# Shaping a minibinder to a cupin surface of strands and loops

A binder gains little from a charged or polar surface unless its own groups can replace the water they displace. This site posed that problem alongside another: its arginines, aspartates and exposed backbone lay among nonpolar side chains that offered a very different kind of contact.

The target was an (S)-ureidoglycine aminohydrolase cupin domain-containing protein from Alphaproteobacteria: MTCLKKIDHDPASPPESSKALPGRLIAGDPSYLTWALDRSREGATDGPVRTGIWEATPGETVSIKGDSFEFCHILSGRIELTEDGQAPVTFRGGDSFIMKPGFRGVWKTLETVRKIYVIVG

The starting design was a helical minibinder of 94 residues: MTKEEILKELVDVFDKFFEKVNDPTALKLYKGLLESKELLEFYLENYDLFEEKFDAVVDAFEKGDYKSALLYFFRFFNKIQRLWMESKGLSFNQ

All structures and effects on binding described here came from a predictive model, not from experiments. Each variant was made from the best design so far, the incumbent, and compared with it. Substitutions always refer to the binder, and because they came in groups, their individual effects could only be inferred.

## The helical face and the tail

The first variant was L29Y+L70D+M85W. In helix 2, Leu29 lay against target Gly23 and Ile64; in helix 4, Leu70 grazed target Arg104 and Met85 rested on target Leu21. Computed binding went down. Tyr29 reached further, to target Arg24 and Val62, Asp70 paired with Arg104, and Trp85 added target Ser18. However, the binder's Asn78 stopped packing on Ile64, so the additions may have disturbed the existing fit.

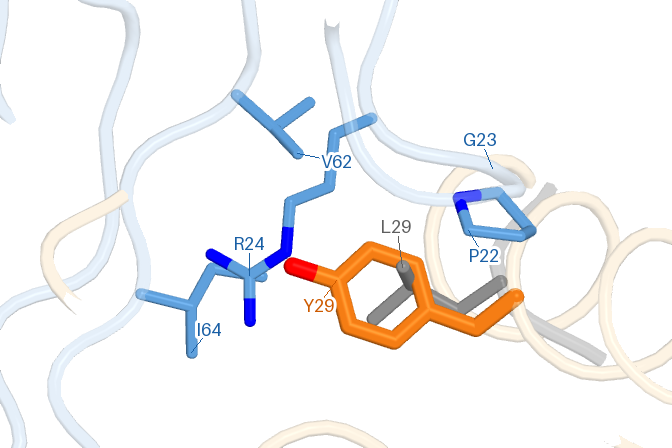
L29Y near target Gly23, Arg24, Val62 and Ile64, with the old side chain gray, the new one orange and target residues blue. Each close-up shows one of several predicted models, with close polar atoms joined by dashes; a bond that most other predictions lack is treated as absent in the text.

Next came L71F+F74K+R75K+Q94I. Leu71 skimmed target Gly102, Phe74 covered target Ile64 and Arg104, and Arg75 paired with target Asp67. The terminal Gln94 hydrogen-bonded to the backbone of target Lys19 and Leu21. The set was predicted to be very harmful. Phe71 gained packing and Lys75 kept the salt bridge, but Ile94 could not make glutamine's side-chain hydrogen bonds. Lys74 paired with target Asp84 while bringing positive charge close to Arg104, probably another cost.

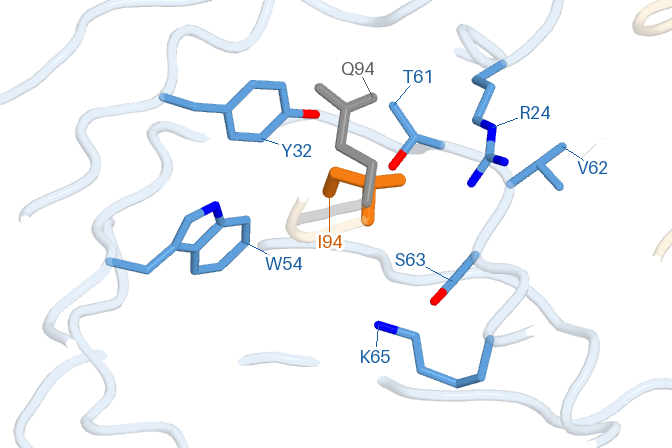
Q94I with target Arg24, Tyr32 and Trp54 among the surrounding residues.

L29Y+N78M+W84L changed Leu29 again, along with Asn78, which hydrogen-bonded to target Arg24 and the Ile64 backbone, and Trp84, which lay over target Leu21 and Pro22. Computed binding fell steeply. Tyr29 again reached Arg24, but Met78 offered only packing and Leu84 made no lasting contact. Losing polar bonds and aromatic cover together was a plausible cause.

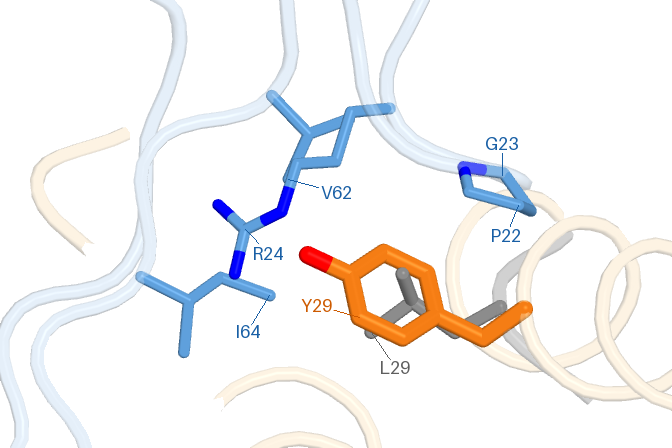
L29Y beside target Gly23, Arg24 and Ile64.

In L29T+L70Q, polar residues replaced the leucine on target Gly23 and Ile64 and the one at the edge of target Arg104. This was predicted to be harmful. Thr29 scarcely reached its neighbors, while Gln70 remained as marginal as leucine had been. The shorter threonine probably left Ile64 less well covered.

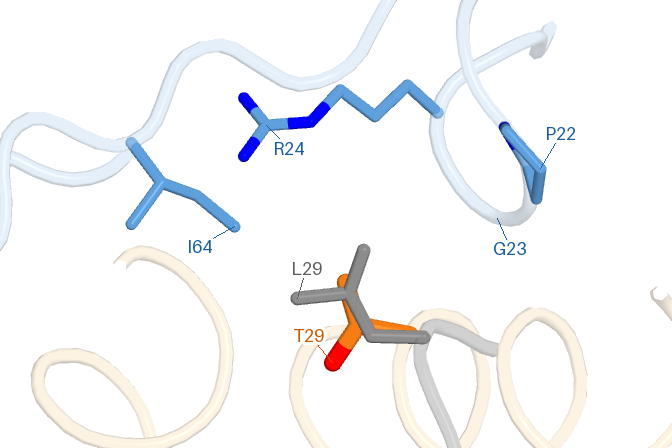
L29T near target Gly23 and Ile64.

L29D+F74V+E86Y+Q94I altered both Leu29 and Phe74 on target Ile64, the salt bridge from Glu86 to target Arg39, and the backbone-binding Gln94. Computed binding dropped sharply, and the starting design stayed the incumbent. The model could not place this variant reliably, so its contacts offered no explanation, though several anchors had been removed at once.

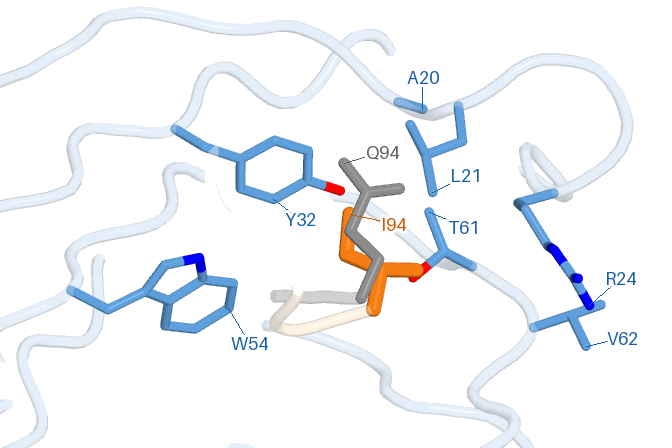
Q94I with target Ala20, Leu21, Arg24 and Tyr32 nearby.

## Around target Arg24 and the adjoining strands

F17L+N78H+Q81D combined a helix 1 position that had no steady target contact with two helix 4 amides. Asn78 and Gln81 both hydrogen-bonded to target Arg24, and Gln81 also bonded to the target's Pro22 backbone. The combination was predicted to be helpful and became the incumbent. Asp81 formed a salt bridge with Arg24, while His78 lay along target Ile64, Lys65 and Gly66 and bonded to the Lys65 backbone. Leu17 stayed clear of the target. The likely advantage was a division of labor, with a carboxylate serving the arginine and a ring fitting the neighboring loop.

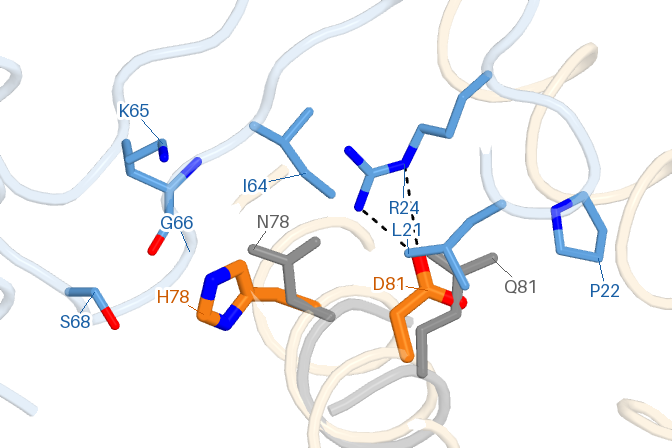
N78H and Q81D among target Leu21, Arg24, Ile64, Lys65 and Gly66.

L29V+L71F+F74A+F92R followed. Leu29 and Phe74 packed on target Ile64, and Leu71 brushed target Gly102. Phe92, in the tail, touched target Leu21 and bonded through its backbone to target Arg50. The model judged the changes very harmful. Val29, Ala74 and Arg92 made only glancing contacts, and Phe71 made no steady one. Shrinking both side chains over Ile64 probably stripped away useful nonpolar packing.

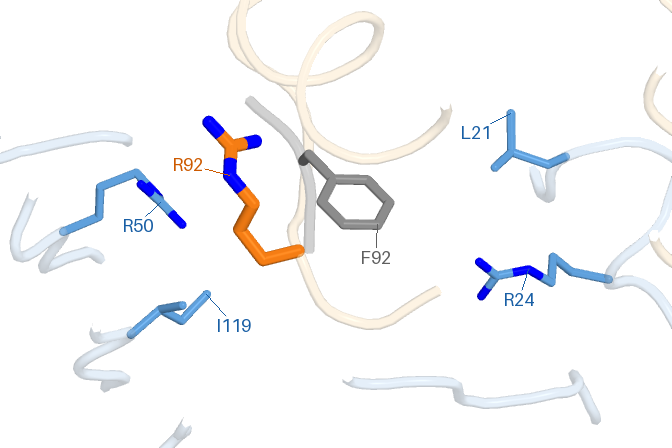
F92R near target Leu21, Arg24, Arg50 and Ile119.

T25K+K28N+N93F+Q94W changed helix 2 and the tail together. Thr25 sat on target Val62, and Lys28 bonded to the backbone of target Leu25. Asn93 bonded to target Trp54 and Lys115, and Gln94 to the target's Lys19 and Leu21 backbone. Computed binding went far down. Lys25 gained a salt bridge to target Asp84, but Asn28 lost the backbone bond and both aromatics gave up the hydrogen bonds of their predecessors. The tail appeared to need polar partners more than bulk.

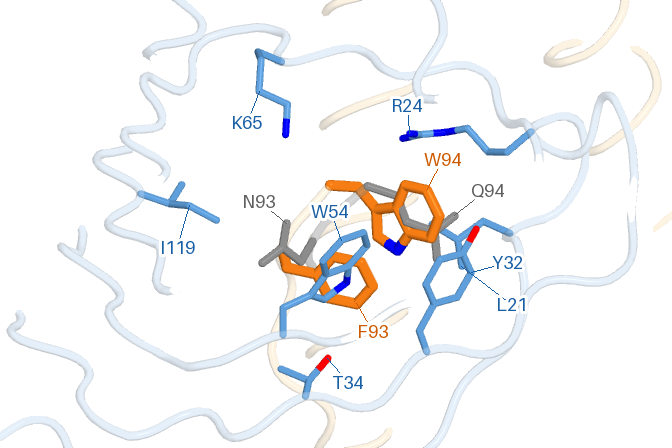
Q94W and N93F with target Arg24, Tyr32, Trp54 and Lys65 among their neighbors.

With T25Q+K28R+L29A+L39V, the residues replaced were Thr25 on target Val62, Lys28 at the target's Leu25 backbone, Leu29 on target Ile64, and Leu39 of helix 3 on target Pro22. The result was a large fall in computed binding. Gln25 and Val39 kept their partners, but Arg28 made no backbone bond here and Ala29 no longer reached Ile64. Either loss could have loosened helix 2.

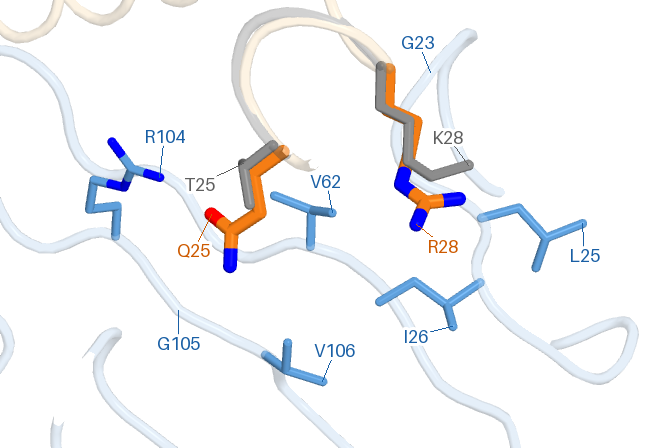
K28R and T25Q near target Gly23, Leu25, Val62 and Arg104.

T25Q+H78N+S91N exchanged Thr25 on target Val62, His78 along the target's Lys65 loop, and Ser91, which held target Glu16 by side-chain and backbone hydrogen bonds. This was predicted to be very harmful. Gln25 added a bond to target Arg104 and Asn78 regained one to target Arg24, but Asn91 left Glu16 for target Ala36. The new bonds apparently could not offset losing the Glu16 anchor, the histidine ring, or both.

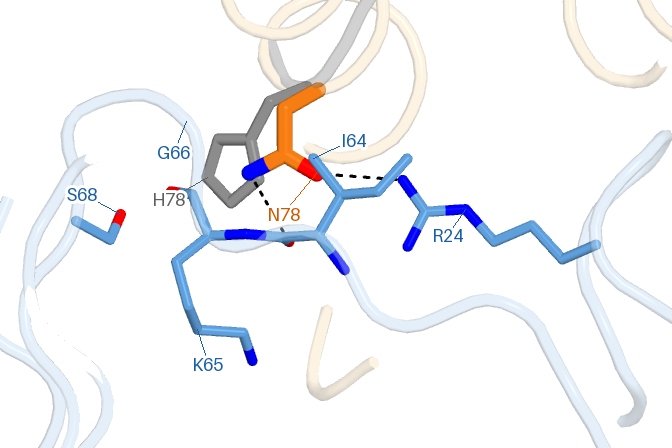
H78N beside target Arg24, Ile64, Lys65 and Gly66.

## Helix 2 and the rim of the site

In K28Y+L70D, Lys28 had packed on target Gly23 and Val62 and bonded to the target's Leu25 backbone, while Leu70 had hardly touched target Arg104. Computed binding declined. Tyr28 kept the backbone bond and Asp70 again paired with Arg104. Elsewhere, the binder's Ser36 left target Pro22 and its Glu86 lost target Arg39. An exposed salt bridge often gains little over hydration, which may explain why the new one did not compensate.

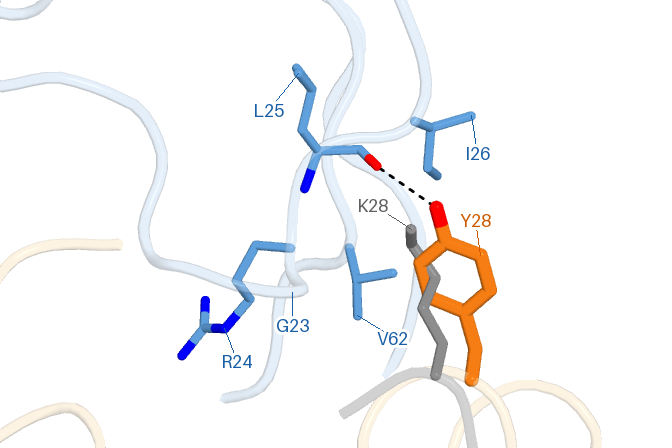
K28Y near target Leu25, Ile26 and Val62.

T25L+K79F replaced the threonine on target Val62 and a helix 4 lysine with no lasting target contact. Computed binding went up, and both substitutions entered the incumbent. Leu25 packed against target Asp84 and Gly105, while Phe79 remained out of contact. The leucine's longer nonpolar reach was the more visible explanation, although an indirect effect of Phe79 could not be excluded.

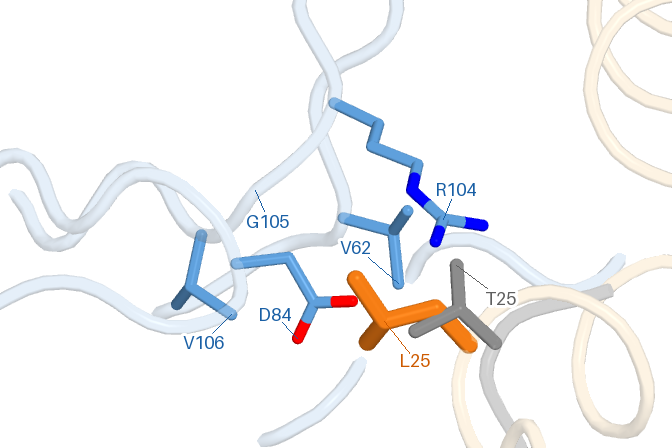
T25L among target Val62, Asp84, Arg104 and Gly105.

E9R+K28R+L39Y+F92P came next. Glu9 in helix 1 had no steady partner, Lys28 bonded to the target's Leu25 backbone, Leu39 lay on target Pro22, and Phe92 touched target Leu21 and Arg50. The set was predicted to be helpful and was carried forward. Arg28 kept the backbone bond this time and packed on target Ile26, Tyr39 stayed on Pro22, and Arg9 made no contact. Pro92 retained the backbone bond to Arg50 and may have stiffened the tail usefully. The binder's Trp84 lost its packing, so contacts alone did not account for the gain. K28R had also appeared in a losing variant, suggesting that its setting mattered.

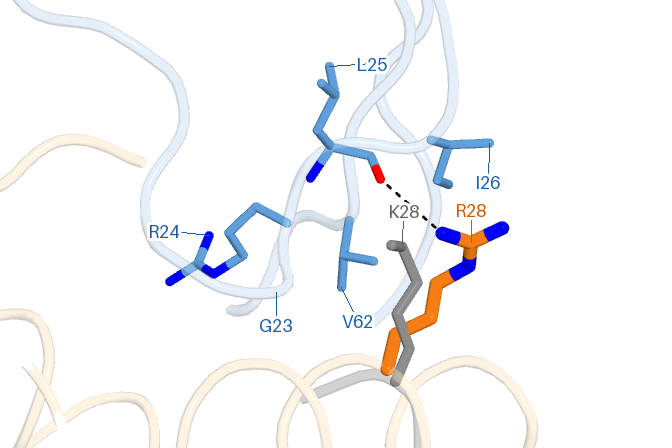
K28R beside target Gly23, Leu25 and Ile26.

## Helix 4 and its neighbors across the loops

L25Y+L70Q+R75N+R82Q began from the binder's Leu25 on target Val62, Asp84 and Gly105, Leu70 at the fringe of target Arg104, Arg75 paired with target Asp67, and Arg82 near the like charge of target Arg39. Computed binding decreased. Tyr25 shifted toward target Val106, both glutamines barely met the target, and Asn75 reduced the salt bridge to a hydrogen bond. That change, with the binder's Leu29 slipping off target Ile64, may have outweighed any relief from repulsion.

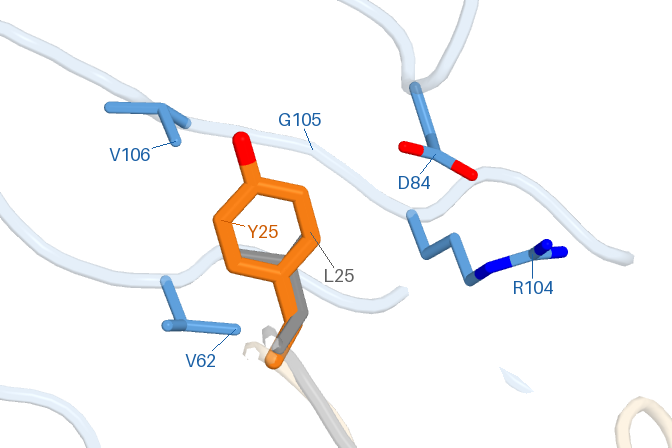
L25Y near target Val62, Asp84, Gly105 and Val106.

G32A+R75K added a methyl group to Gly32, which skirted target Pro22 and Gly23, and changed the cation facing target Asp67. The pair was predicted to be harmful. Ala32 packed on Pro22 and Lys75 preserved the salt bridge, yet the binder's Leu25, Leu29 and Ser36 lost contacts with target Val62, Ile64 and Pro22, respectively. The methyl may have nudged helix 2 out of place, or lysine may have fitted less well than arginine.

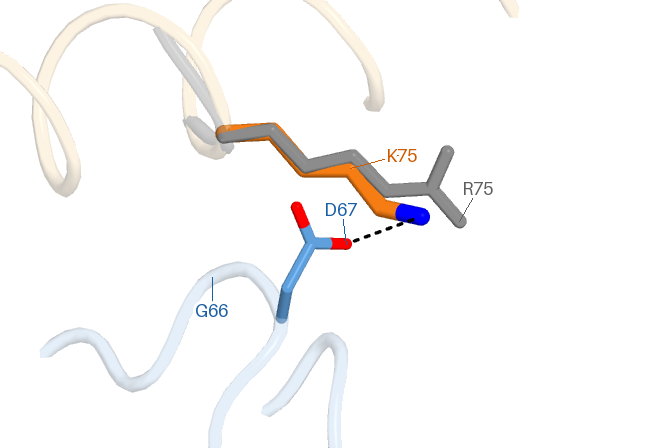
R75K facing target Gly66 and Asp67.

Y39M+D81Y replaced the ring on target Pro22 and the carboxylate paired with target Arg24. Here computed binding went down. Met39 still touched Pro22, and Tyr81 packed on target Leu21, Arg24 and Ile64 while bonding to the Pro22 backbone. Broader contact seemingly did not make up for the missing charge pair.

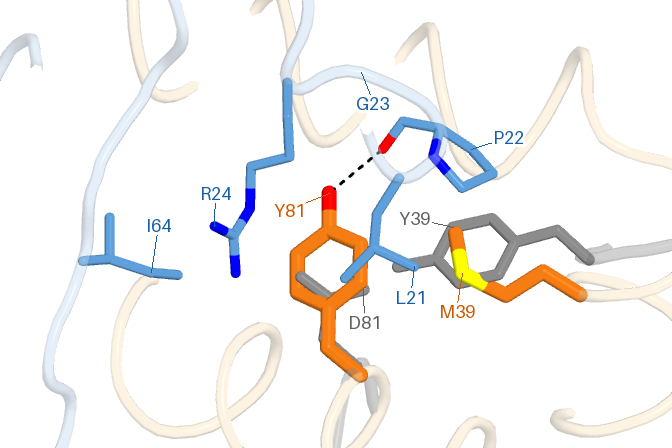
D81Y and Y39M around target Leu21, Pro22, Arg24 and Ile64.

R28E+R82K reversed the charge of Arg28, which held the target's Leu25 backbone and Ile26, and shortened Arg82 near target Arg39. The prediction was a severe loss of binding. Glu28 only brushed target Gly23, and Lys82 only target Gly121. A carboxylate cannot donate a hydrogen bond to a backbone carbonyl, which probably cost helix 2 an attachment.

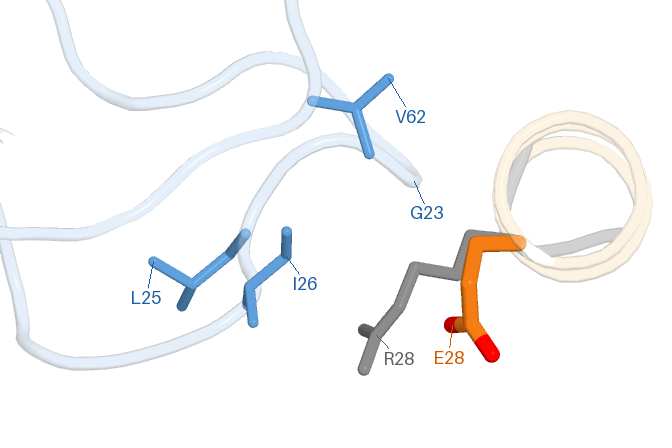
R28E near target Gly23, Leu25 and Ile26.

## The assembled interface

The best design carried E9R+F17L+T25L+K28R+L39Y+N78H+K79F+Q81D+F92P. It was predicted to bind far better than the starting design, with a confidently modelled interface.

Its sequence was: MTKEEILKRLVDVFDKLFEKVNDPLALRLYKGLLESKEYLEFYLENYDLFEEKFDAVVDAFEKGDYKSALLYFFRFFHFIDRLWMESKGLSPNQ

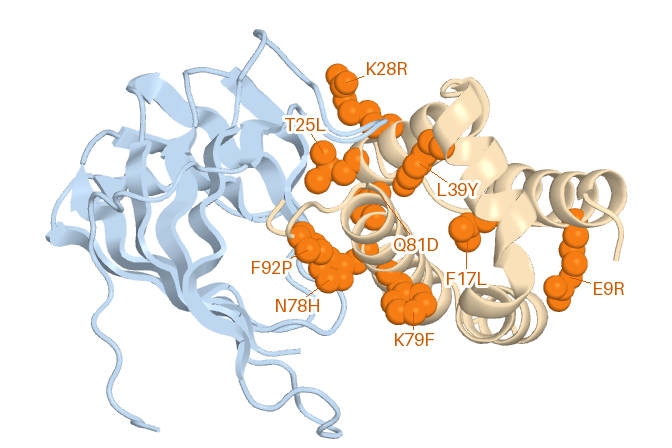
The whole final complex, with the target pale blue, the binder pale orange and side chains that differ from the start as orange spheres.

The predictions favored a nonpolar center, with the binder's Leu29 and Phe74 on target Ile64, leucine at binder position 25 across target Val62 and Gly105, and Tyr39 on target Pro22. Around it they favored matched charges: Asp81 for target Arg24, Arg75 and Lys53 for target Asp67, and Asp23 for target Arg104. The target's exposed backbone was best served by hydrogen-bond donors, namely Arg28, His78 and Gln94. In the binder's tail, Ser91 held target Glu16, Pro92 kept a backbone bond to target Arg50, and Asn93 met target Thr34 and Trp54.

The predictions argued against shrinking the residues over target Ile64, putting an acid at binder position 28, or exchanging the tail's amides for hydrophobic groups. Extra bulk at positions 29 and 32 and a new salt bridge from position 70 appeared only in losing variants. Although no substitution was tested alone, the modelled preference was for additions that left the central packing and polar anchors in place.